A nanobody against succinate dehydrogenase assembly factor 2 from Moraxella

The chemical problem at this site was how to cover a greasy surface while satisfying the polar groups around it. The target, succinate dehydrogenase assembly factor 2 from Moraxella, presented leucines and a proline alongside acidic residues, tyrosines and a glutamine-bearing loop. Burying nonpolar surface is generally favorable, but burying a polar group costs it its water and calls for a replacement partner. Every structure and binding effect described here came from computation, and none was measured in the laboratory.

Target sequence: MSKEPTLHQRRIIYQARRGLKELDYYIDPYVKEHYLLADDDEQSAFERLLGYEDPDLLLFFLGQDSPDDEKVAHLIQKIKTLKYA

Starting nanobody: QVQLQESGGGVVGPGGSLRLACAFSGRLDSIYVSAWFRQTPGEERDFVAAINTRDGRISYGDFVEGRFTITRDNAKNTVNLQMNFLKPEDTADYYCAAFERVNPHTLRFYWGQGTQVTVSS

Computed backbone of the complex, before any changes:
């Protein structure tokens, strides 16, 4: 039922680990349960999300700031709501 | 280094109120966010509330629904969480956290030991 990840997708999943519980709290559930099921546009937005610096990502997830990339901003909101859905 | 100590946890009936306090000590210059999280056994920590130390911007987790209020007392170096209309689902260990921007790329975090909140009839 679930798709086998491509080599590229495996690299992204590996890179998604920030090694900080505060960020991994948000990112790990998305990577484990949503990333491979997302469409190409959302997967590309996730890859760009991983390009932001750790202190800025924390602000985004805690609702203290928003990224300048609109698709990443939308994805941040989706990730936040998955914890409470 | 930064040290955090929570207080104010306890047992209260449904609909009741509690006020949690987090006292900060140590070198606070690079702390840019103070926050509360909560955790039930077997689950990951869940975001409750945050306050930005630079501009005072406040944010809450969705489940809070206007029932909790985070405040900061700069004179006492405390961050407080007023919790009203408590429900059994709010039963958890509550953790204070401080997030340090070490440099533009590097985040460091500090956690308190936690204070238990139990909501039971």
């Amino acid at each position: 039922m679930s798709k086998e990840p491509t080599l590229h997708q495996r690299r992204i999943i590996y890179q998604a680990r920030r090694g900080l519980k505060e960020l991994d709290y948000y990112i790990d559930p998305y990577v484990k349960e949503h990333y491979l099921l997302a469409d190409d546009d959302e997967q590309s937005a996730f890859e760009r999300l991983l390009g932001y610096e750790d202190p800025d990502l924390l602000l985004f997830f805690l609702g203290q700031d928003s990224p300048d990339d609109e698709k990443v901003a939308h994805l941040i909101q989706k990730i936040k709501t998955l914890k409470y859905a | 280094q930064v040290q955090l100590q929570e207080s104010g946890g306890g047992v209260v009936g449904p609909g009741g109120s509690l006020r949690l306090a987090c006292a900060f000590s140590g070198r606070l210059d690079s702390i840019y966010v103070s926050a509360w999280f909560r955790q039930t056994p077997g689950e990951e920590r869940d975001f409750v509330a945050a306050i930005n130390t630079r501009d005072g911007r406040i944010s809450y987790g969705d489940f809070v629904e206007g029932r909790f209020t985070i405040t900061r007392d700069n004179a006492k170096n405390t961050v407080n969480l007023q919790m009203n209309f408590l429900k059994p689902e709010d039963t958890a260990d509550y953790y204070c956290a401080a997030f340090e921007r070490v440099n533009p790329h590097t985040l460091r975090f500090y956690w308190g030991q936690g204070t238990q909140v139990t909501v039971s009839s």

Residues are numbered sequentially along each chain, without an antibody numbering scheme. In the starting model, the binder's CDR3 lay across the target's Leu20, Pro55, Leu58 and Leu62, while CDR2 met the loop holding Gly63 and Gln64. CDR1 reached the target's Pro55 and Leu59, and the framework touched Glu22, Tyr25, Leu62 and Tyr84. A script chose substitutions in the binder, and each round was compared with the current lead, initially the starting nanobody.

Round 1. R101Y, in CDR3, was predicted to impair binding. The binder's Arg101 had rested against the target's Pro55 and formed a salt bridge with Asp56. Tyrosine kept the proline contact but had no charge to offer the aspartate, and the binder's Tyr32 also lost its hold on Pro55. Either loss could have contributed.

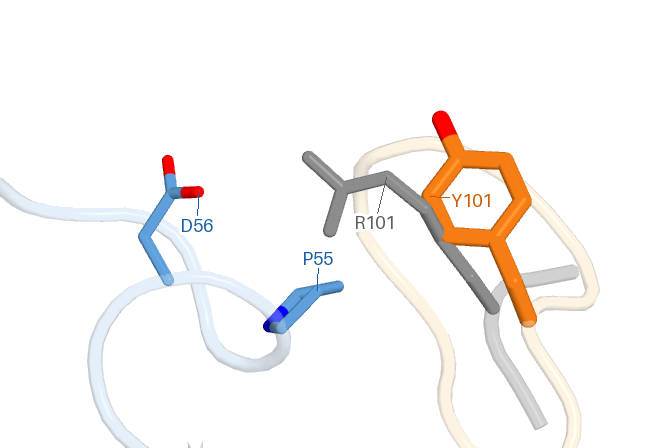
R101Y beside target Pro55 and Asp56, with the old side chain gray, the new one orange and target residues blue, as in all the close-ups. Dashes in these pictures mark polar contacts in a single prediction; only those that persist from model to model count as bonds in the text.

Round 2. S59L in CDR2 and F109G in CDR3 together made a far poorer predicted binder, with no reliable placement on the target. The binder's Ser59 had hydrogen-bonded to the target's Leu62 backbone and to Gln64 while touching Gly63, and Phe109 had covered Leu20 and Glu22. Leucine lacks a hydroxyl and glycine lacks a side chain, so both were plausible culprits.

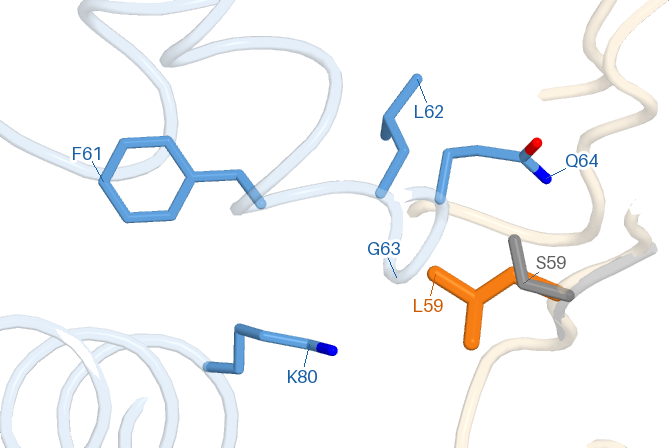
S59L laid onto the earlier pose, near target Leu62, Gly63 and Gln64.

Round 3. Pairing I58L in CDR2 with R101Q was expected to reduce affinity. The binder's residue 58 only grazed the target's Gln64 in either form. Gln101, like the tyrosine before it, stayed against the target's Pro55 without the salt bridge to Asp56. That suggested the charge was useful here, although I58L could not be cleared.

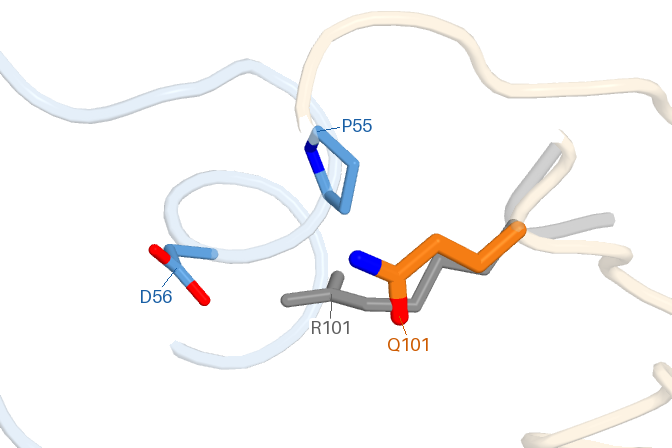
R101Q with target Pro55 and Asp56.

Round 4. S59V with P104S, in CDR3, was expected to hurt badly, and the complex could not be modelled with confidence. The binder's Pro104 had only skimmed the target's Glu53 and Pro55, though it may have stiffened its own loop. Valine put a branched hydrocarbon where serine had made hydrogen bonds, the more obvious chemical loss of the two.

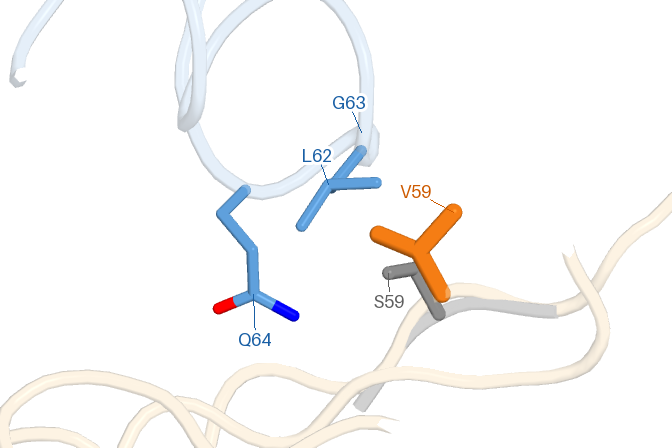
S59V superimposed on the earlier pose, with target Leu62, Gly63 and Gln64.

Round 5. The combination of S59W and T106L, in CDR3, was predicted to impair binding severely. Again no dependable arrangement emerged. The binder's Thr106 had been marginal to the target's Pro55, whereas Ser59 had sat close against the target's backbone. A bulky indole probably suited that spot poorly, but the pair did not isolate it.

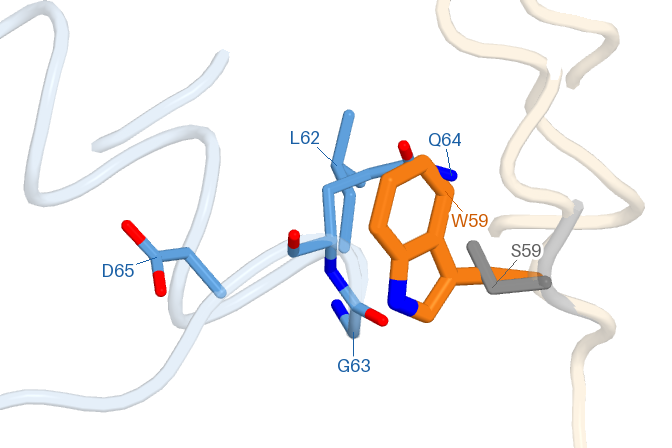
S59W placed in the earlier pose, beside target Leu62 through Asp65.

Round 6. L107P, in CDR3, gave a poorer predicted binder. The binder's Leu107 had nestled among the target's Leu20, Asp54, Pro55 and Leu58. With proline, the nanobody adopted a different pose and this residue lay against Asp56 instead. Proline is nonpolar, but its ring restricts the backbone and reaches less far, which may have kept it from filling the same patch.

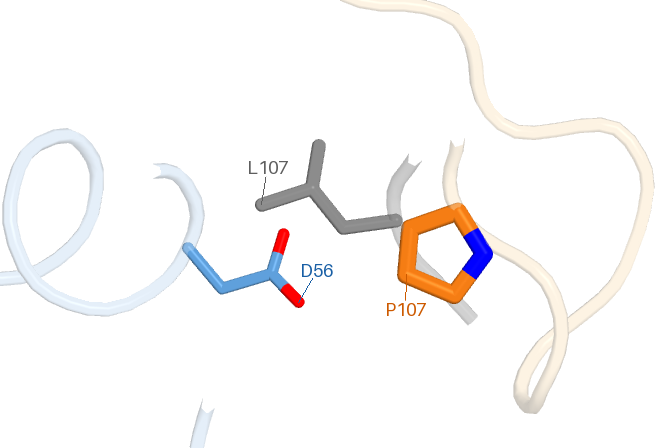
L107P near target Asp56, with the old binder laid onto the new pose.

Round 7. F99I, also in CDR3, was predicted to improve binding. The binder's Phe99 had touched the target's Leu58 and Leu62, and isoleucine retained only Leu58. The contacts alone did not explain the gain, though a compact aliphatic group may have fitted this leucine surface more comfortably than a ring. This variant became the current lead, and later rounds carried Ile99.

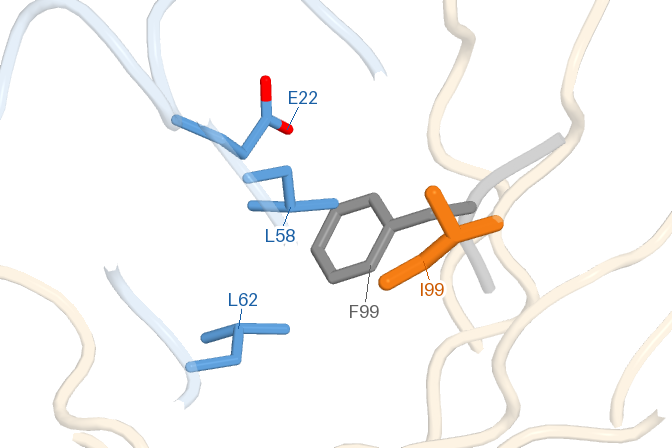
F99I with target Glu22, Leu58 and Leu62.

Round 8. S59E together with P104D was expected to reduce affinity sharply, and the binder's position became uncertain. Glutamate cannot donate a hydrogen bond to the backbone carbonyl of the target's Leu62, as serine could. Aspartate, meanwhile, replaced a lightly engaged proline near the target's Glu53, where like charges might repel. Their separate effects remained unknown.

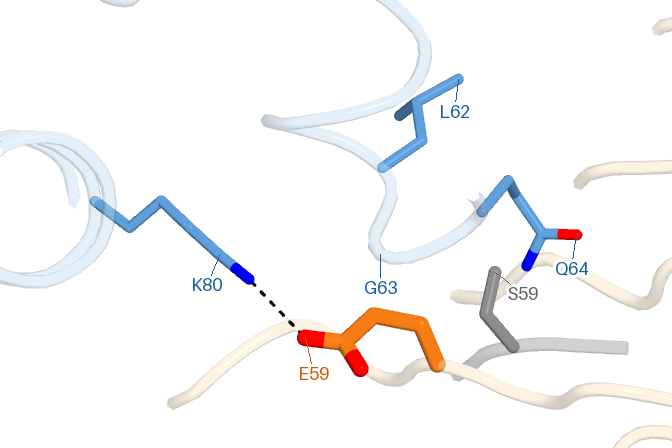
S59E with target Leu62, Gly63, Gln64 and Lys80.

Round 9. Y32G in CDR1 and I51P in CDR2 produced a much poorer predicted binder that found no convincing seat. The binder's Tyr32 had hydrogen-bonded to the target's Pro55 backbone and leaned on Pro55 and Leu59, and glycine discarded both ring and hydroxyl. The binder's Ile51 had scarcely met the target's Gln64, but proline there could have distorted the base of CDR2.

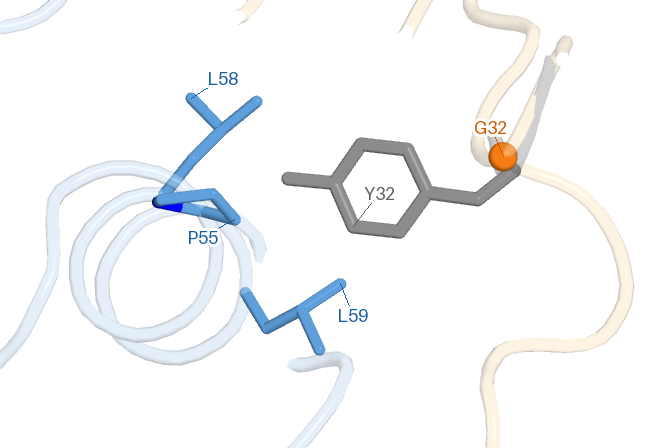
Y32G laid onto the earlier pose, with target Pro55, Leu58 and Leu59.

Round 10. R101W with L107S was expected to hurt. In an altered pose, the binder's Trp101 had no consistent partner, where arginine had engaged the target's Pro55 and Asp56. Ser107 kept Pro55 and hydrogen-bonded to Asp56, but abandoned Leu20, Asp54 and Leu58. The new polar bonds apparently did not repay the lost packing and salt bridge.

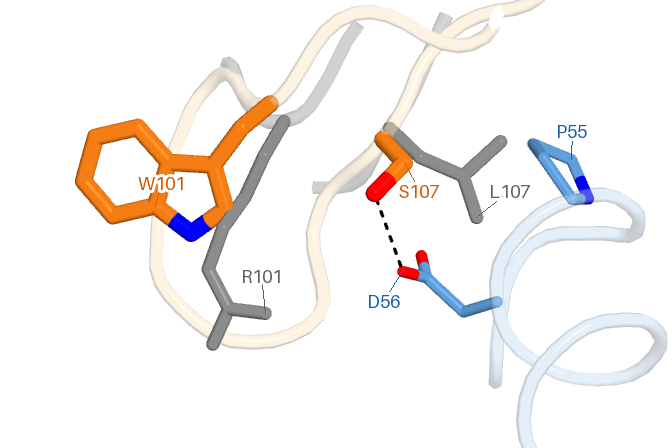
L107S and R101W near target Pro55 and Asp56, with the old binder laid onto the new pose.

Round 11. N103T, in CDR3, left predicted binding essentially unchanged. Asparagine and threonine both merely brushed the target's Pro55, so exchanging these small polar residues had little interface to disturb. The current lead kept Asn103.

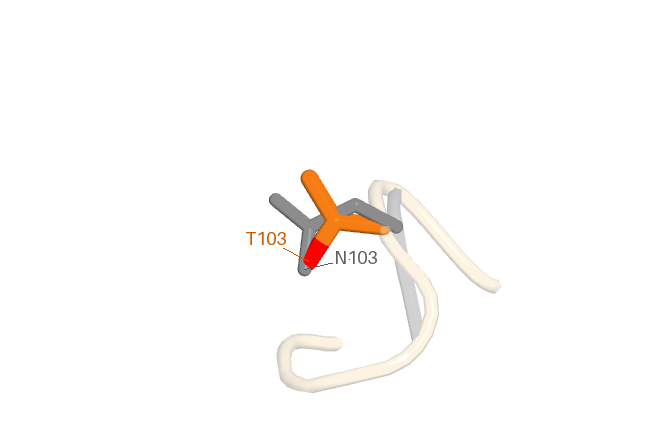
N103T, with no target residue close enough to be drawn.

Round 12. R57K, in CDR2, was expected neither to help nor to hurt. Lysine reproduced arginine's contact with the target's Gln64, including the hydrogen bonds involving each partner's backbone. The guanidinium group therefore seemed dispensable when another long, basic side chain took its place. Arg57 stayed.

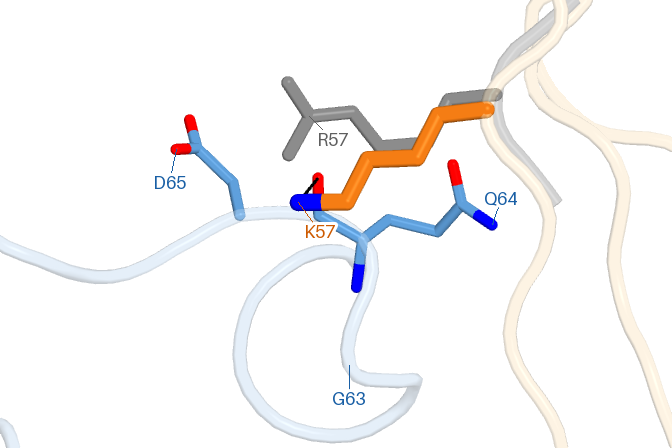
R57K with target Gly63, Gln64 and Asp65.

Round 13. V33L in CDR1, combined with L107V, was expected to enhance affinity. The binder's Val33 had hardly reached the target's Leu59 and Leu62, whereas the longer leucine settled against Leu59 and Gln64. Val107 gave up the target's Asp54 and Leu58 but stayed on Leu20 and Pro55. Better filling at position 33 was an attractive explanation, though neither substitution was tested alone. Both joined Ile99 in the current lead.

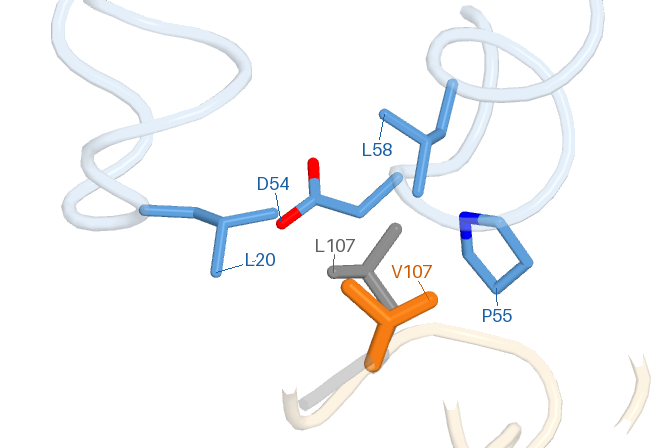
L107V among target Leu20, Asp54, Pro55 and Leu58.

Round 14. Y32K was predicted to impair binding greatly. The binder's Lys32 formed a salt bridge with the target's Asp65, replacing tyrosine's packing against Pro55 and Leu59 and its backbone hydrogen bond. The nanobody shifted, gaining framework contacts with the target's Gly19, Lys21 and Leu58 but losing interactions with Tyr25, Tyr84 and Gln64. Tyrosine's ring and hydroxyl seemed to hold an orientation that a flexible cation could not.

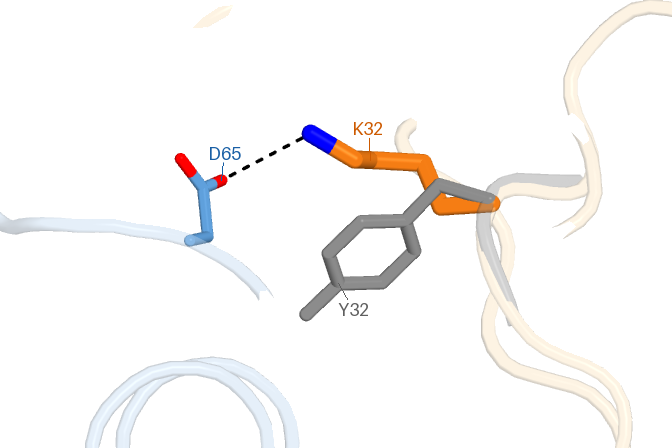
Y32K near target Asp65, with the old binder laid onto the new pose.

Round 15. H105N and V107T, both in CDR3, made a far poorer predicted binder. The binder's His105 had touched and hydrogen-bonded to the target's Glu53, while asparagine found no lasting contact. Thr107 left the target's Leu20, kept Pro55 and bonded to Asp56. The pose slid, and the binder's Tyr32 lost Pro55. Threonine is shaped much like valine, so its hydroxyl may have favored the move, as serine's may have earlier, but H105N could also have been responsible.

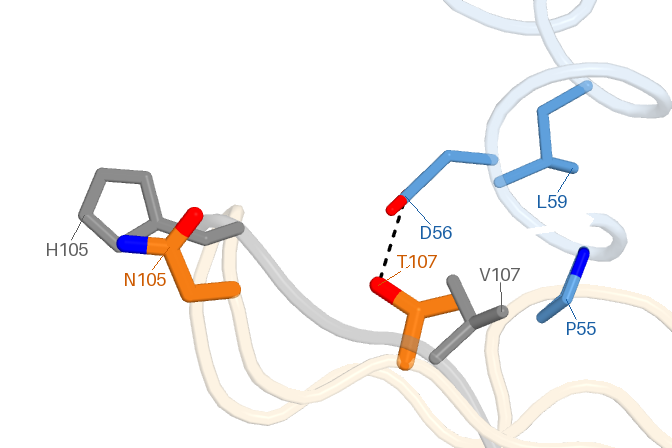
V107T and H105N near target Pro55, Asp56 and Leu59, with the old binder laid onto the new pose.

Round 16. L33P with R57S was expected to reduce affinity. The binder's Pro33 still met the target's Leu59 and Gln64, but neighboring Tyr32 lost its grip on Pro55, perhaps because proline reshaped CDR1. Ser57 bonded to the target's Gln64 through its own backbone, without arginine's other interactions there. Gains elsewhere did not compensate, even a salt bridge between the binder's Arg101 and the target's Asp56 that the current lead had lacked.

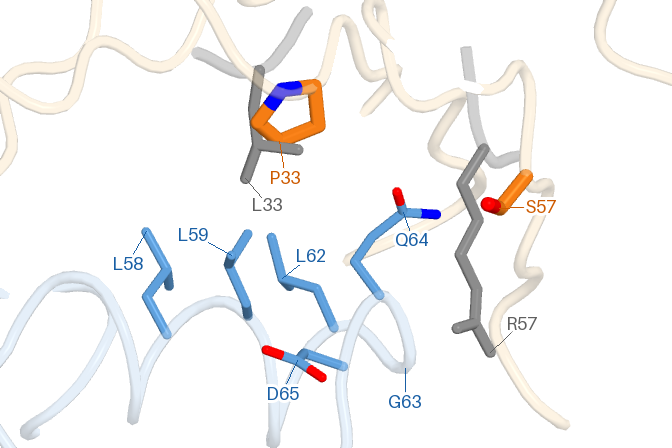
L33P and R57S with target Leu58, Leu59, Leu62 and Gln64.

Round 17. S59A alone was expected to hurt greatly. Alanine still touched the target's Gly63, but the hydrogen bonds to the Leu62 backbone and Gln64 vanished. The binder's Asp46 also lost its bond to the target's Tyr84, while Arg57 gained a salt bridge with Asp65. Because alanine is essentially serine without the hydroxyl, crowding was an unlikely cause. Loss of that hydroxyl was an explanation that also fitted the leucine, valine, tryptophan and glutamate variants.

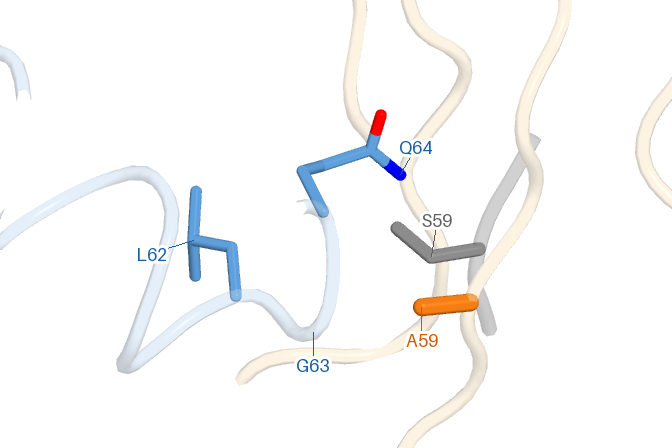
S59A with target Leu62, Gly63 and Gln64.

Round 18. P104A made no appreciable difference to predicted affinity. Both residues stayed at the fringe of the target's Glu53 and Pro55, and the current lead kept its proline. The ring appeared unnecessary, which further implicated the Ser59 substitutions in rounds 4 and 8, without proving serine or aspartate harmless at position 104.

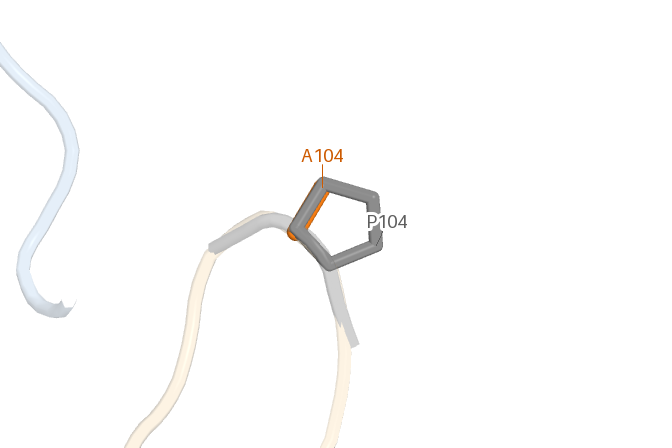
P104A, with no target residue near enough to appear.

Round 19. I51T with F109Y was predicted to impair binding severely, leaving no trustworthy model of the complex. The binder's Phe109 had lain against the target's Leu20, Glu22 and Leu58, where an added hydroxyl might have been crowded or left unsatisfied. Ile51 had been peripheral to the target's Gln64 but may have supported CDR2 from within. The blame could not be divided.

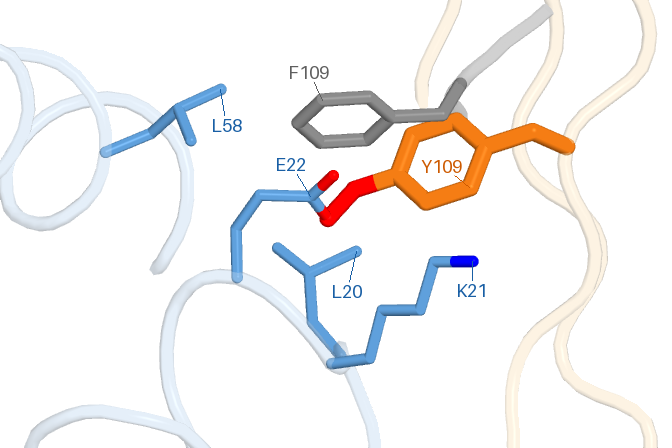
F109Y laid onto the earlier pose, with target Leu20, Lys21, Glu22 and Leu58.

The best design overall was the one from round 13, carrying V33L, F99I and L107V. It was a far better predicted binder than the starting nanobody, and its interface was modelled with confidence.

Final nanobody: QVQLQESGGGVVGPGGSLRLACAFSGRLDSIYLSAWFRQTPGEERDFVAAINTRDGRISYGDFVEGRFTITRDNAKNTVNLQMNFLKPEDTADYYCAAIERVNPHTVRFYWGQGTQVTVSS

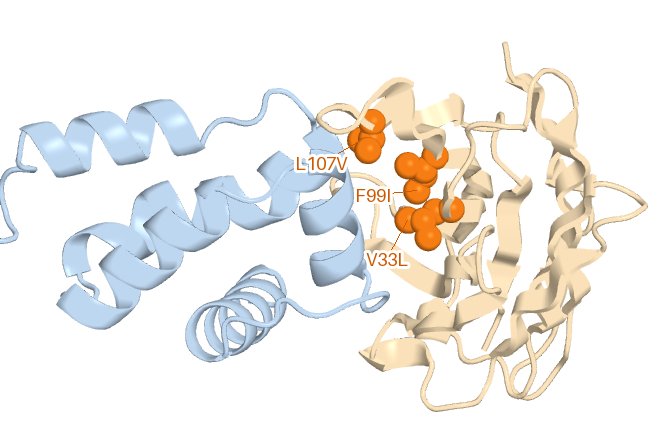
The whole final complex, with the target pale blue, the binder pale orange and the side chains that differ from the start as orange spheres.

So what did this target want? The predictions favored nonpolar side chains of moderate size over its leucines and proline: the binder's Ile99 against target Leu58, Leu33 against Leu59, and Val107 against Leu20 and Pro55, the last two supported only as a pair. They also favored precise hydrogen bonding, above all from the binder's Ser59 to the target's Leu62 backbone and Gln64, and from Tyr32 to the Pro55 backbone.

Around that core, arginine or lysine at binder position 57 served the target's Gln64 about equally well. Arginine was preferred at 101, although its salt bridge was absent from the final model. The binder's His105 on target Glu53 and Phe109 on Leu20, Glu22 and Leu58 looked worth keeping, on evidence from paired substitutions only. Framework contacts with the target's Glu22, Tyr25, Leu62 and Tyr84 completed the interface but went untested, while binder positions 103 and 104 tolerated threonine and alanine, respectively.

The predictions argued against removing the binder's Ser59 hydroxyl or Tyr32 ring, and against proline at 107. Variants with a hydroxyl at 107, or proline at 33 or 51, also fared poorly, though always alongside another substitution. New salt bridges and hydrogen bonds did not rescue designs that gave up their existing anchors, so the predictions favored preserving those anchors and refining the nonpolar fit between them.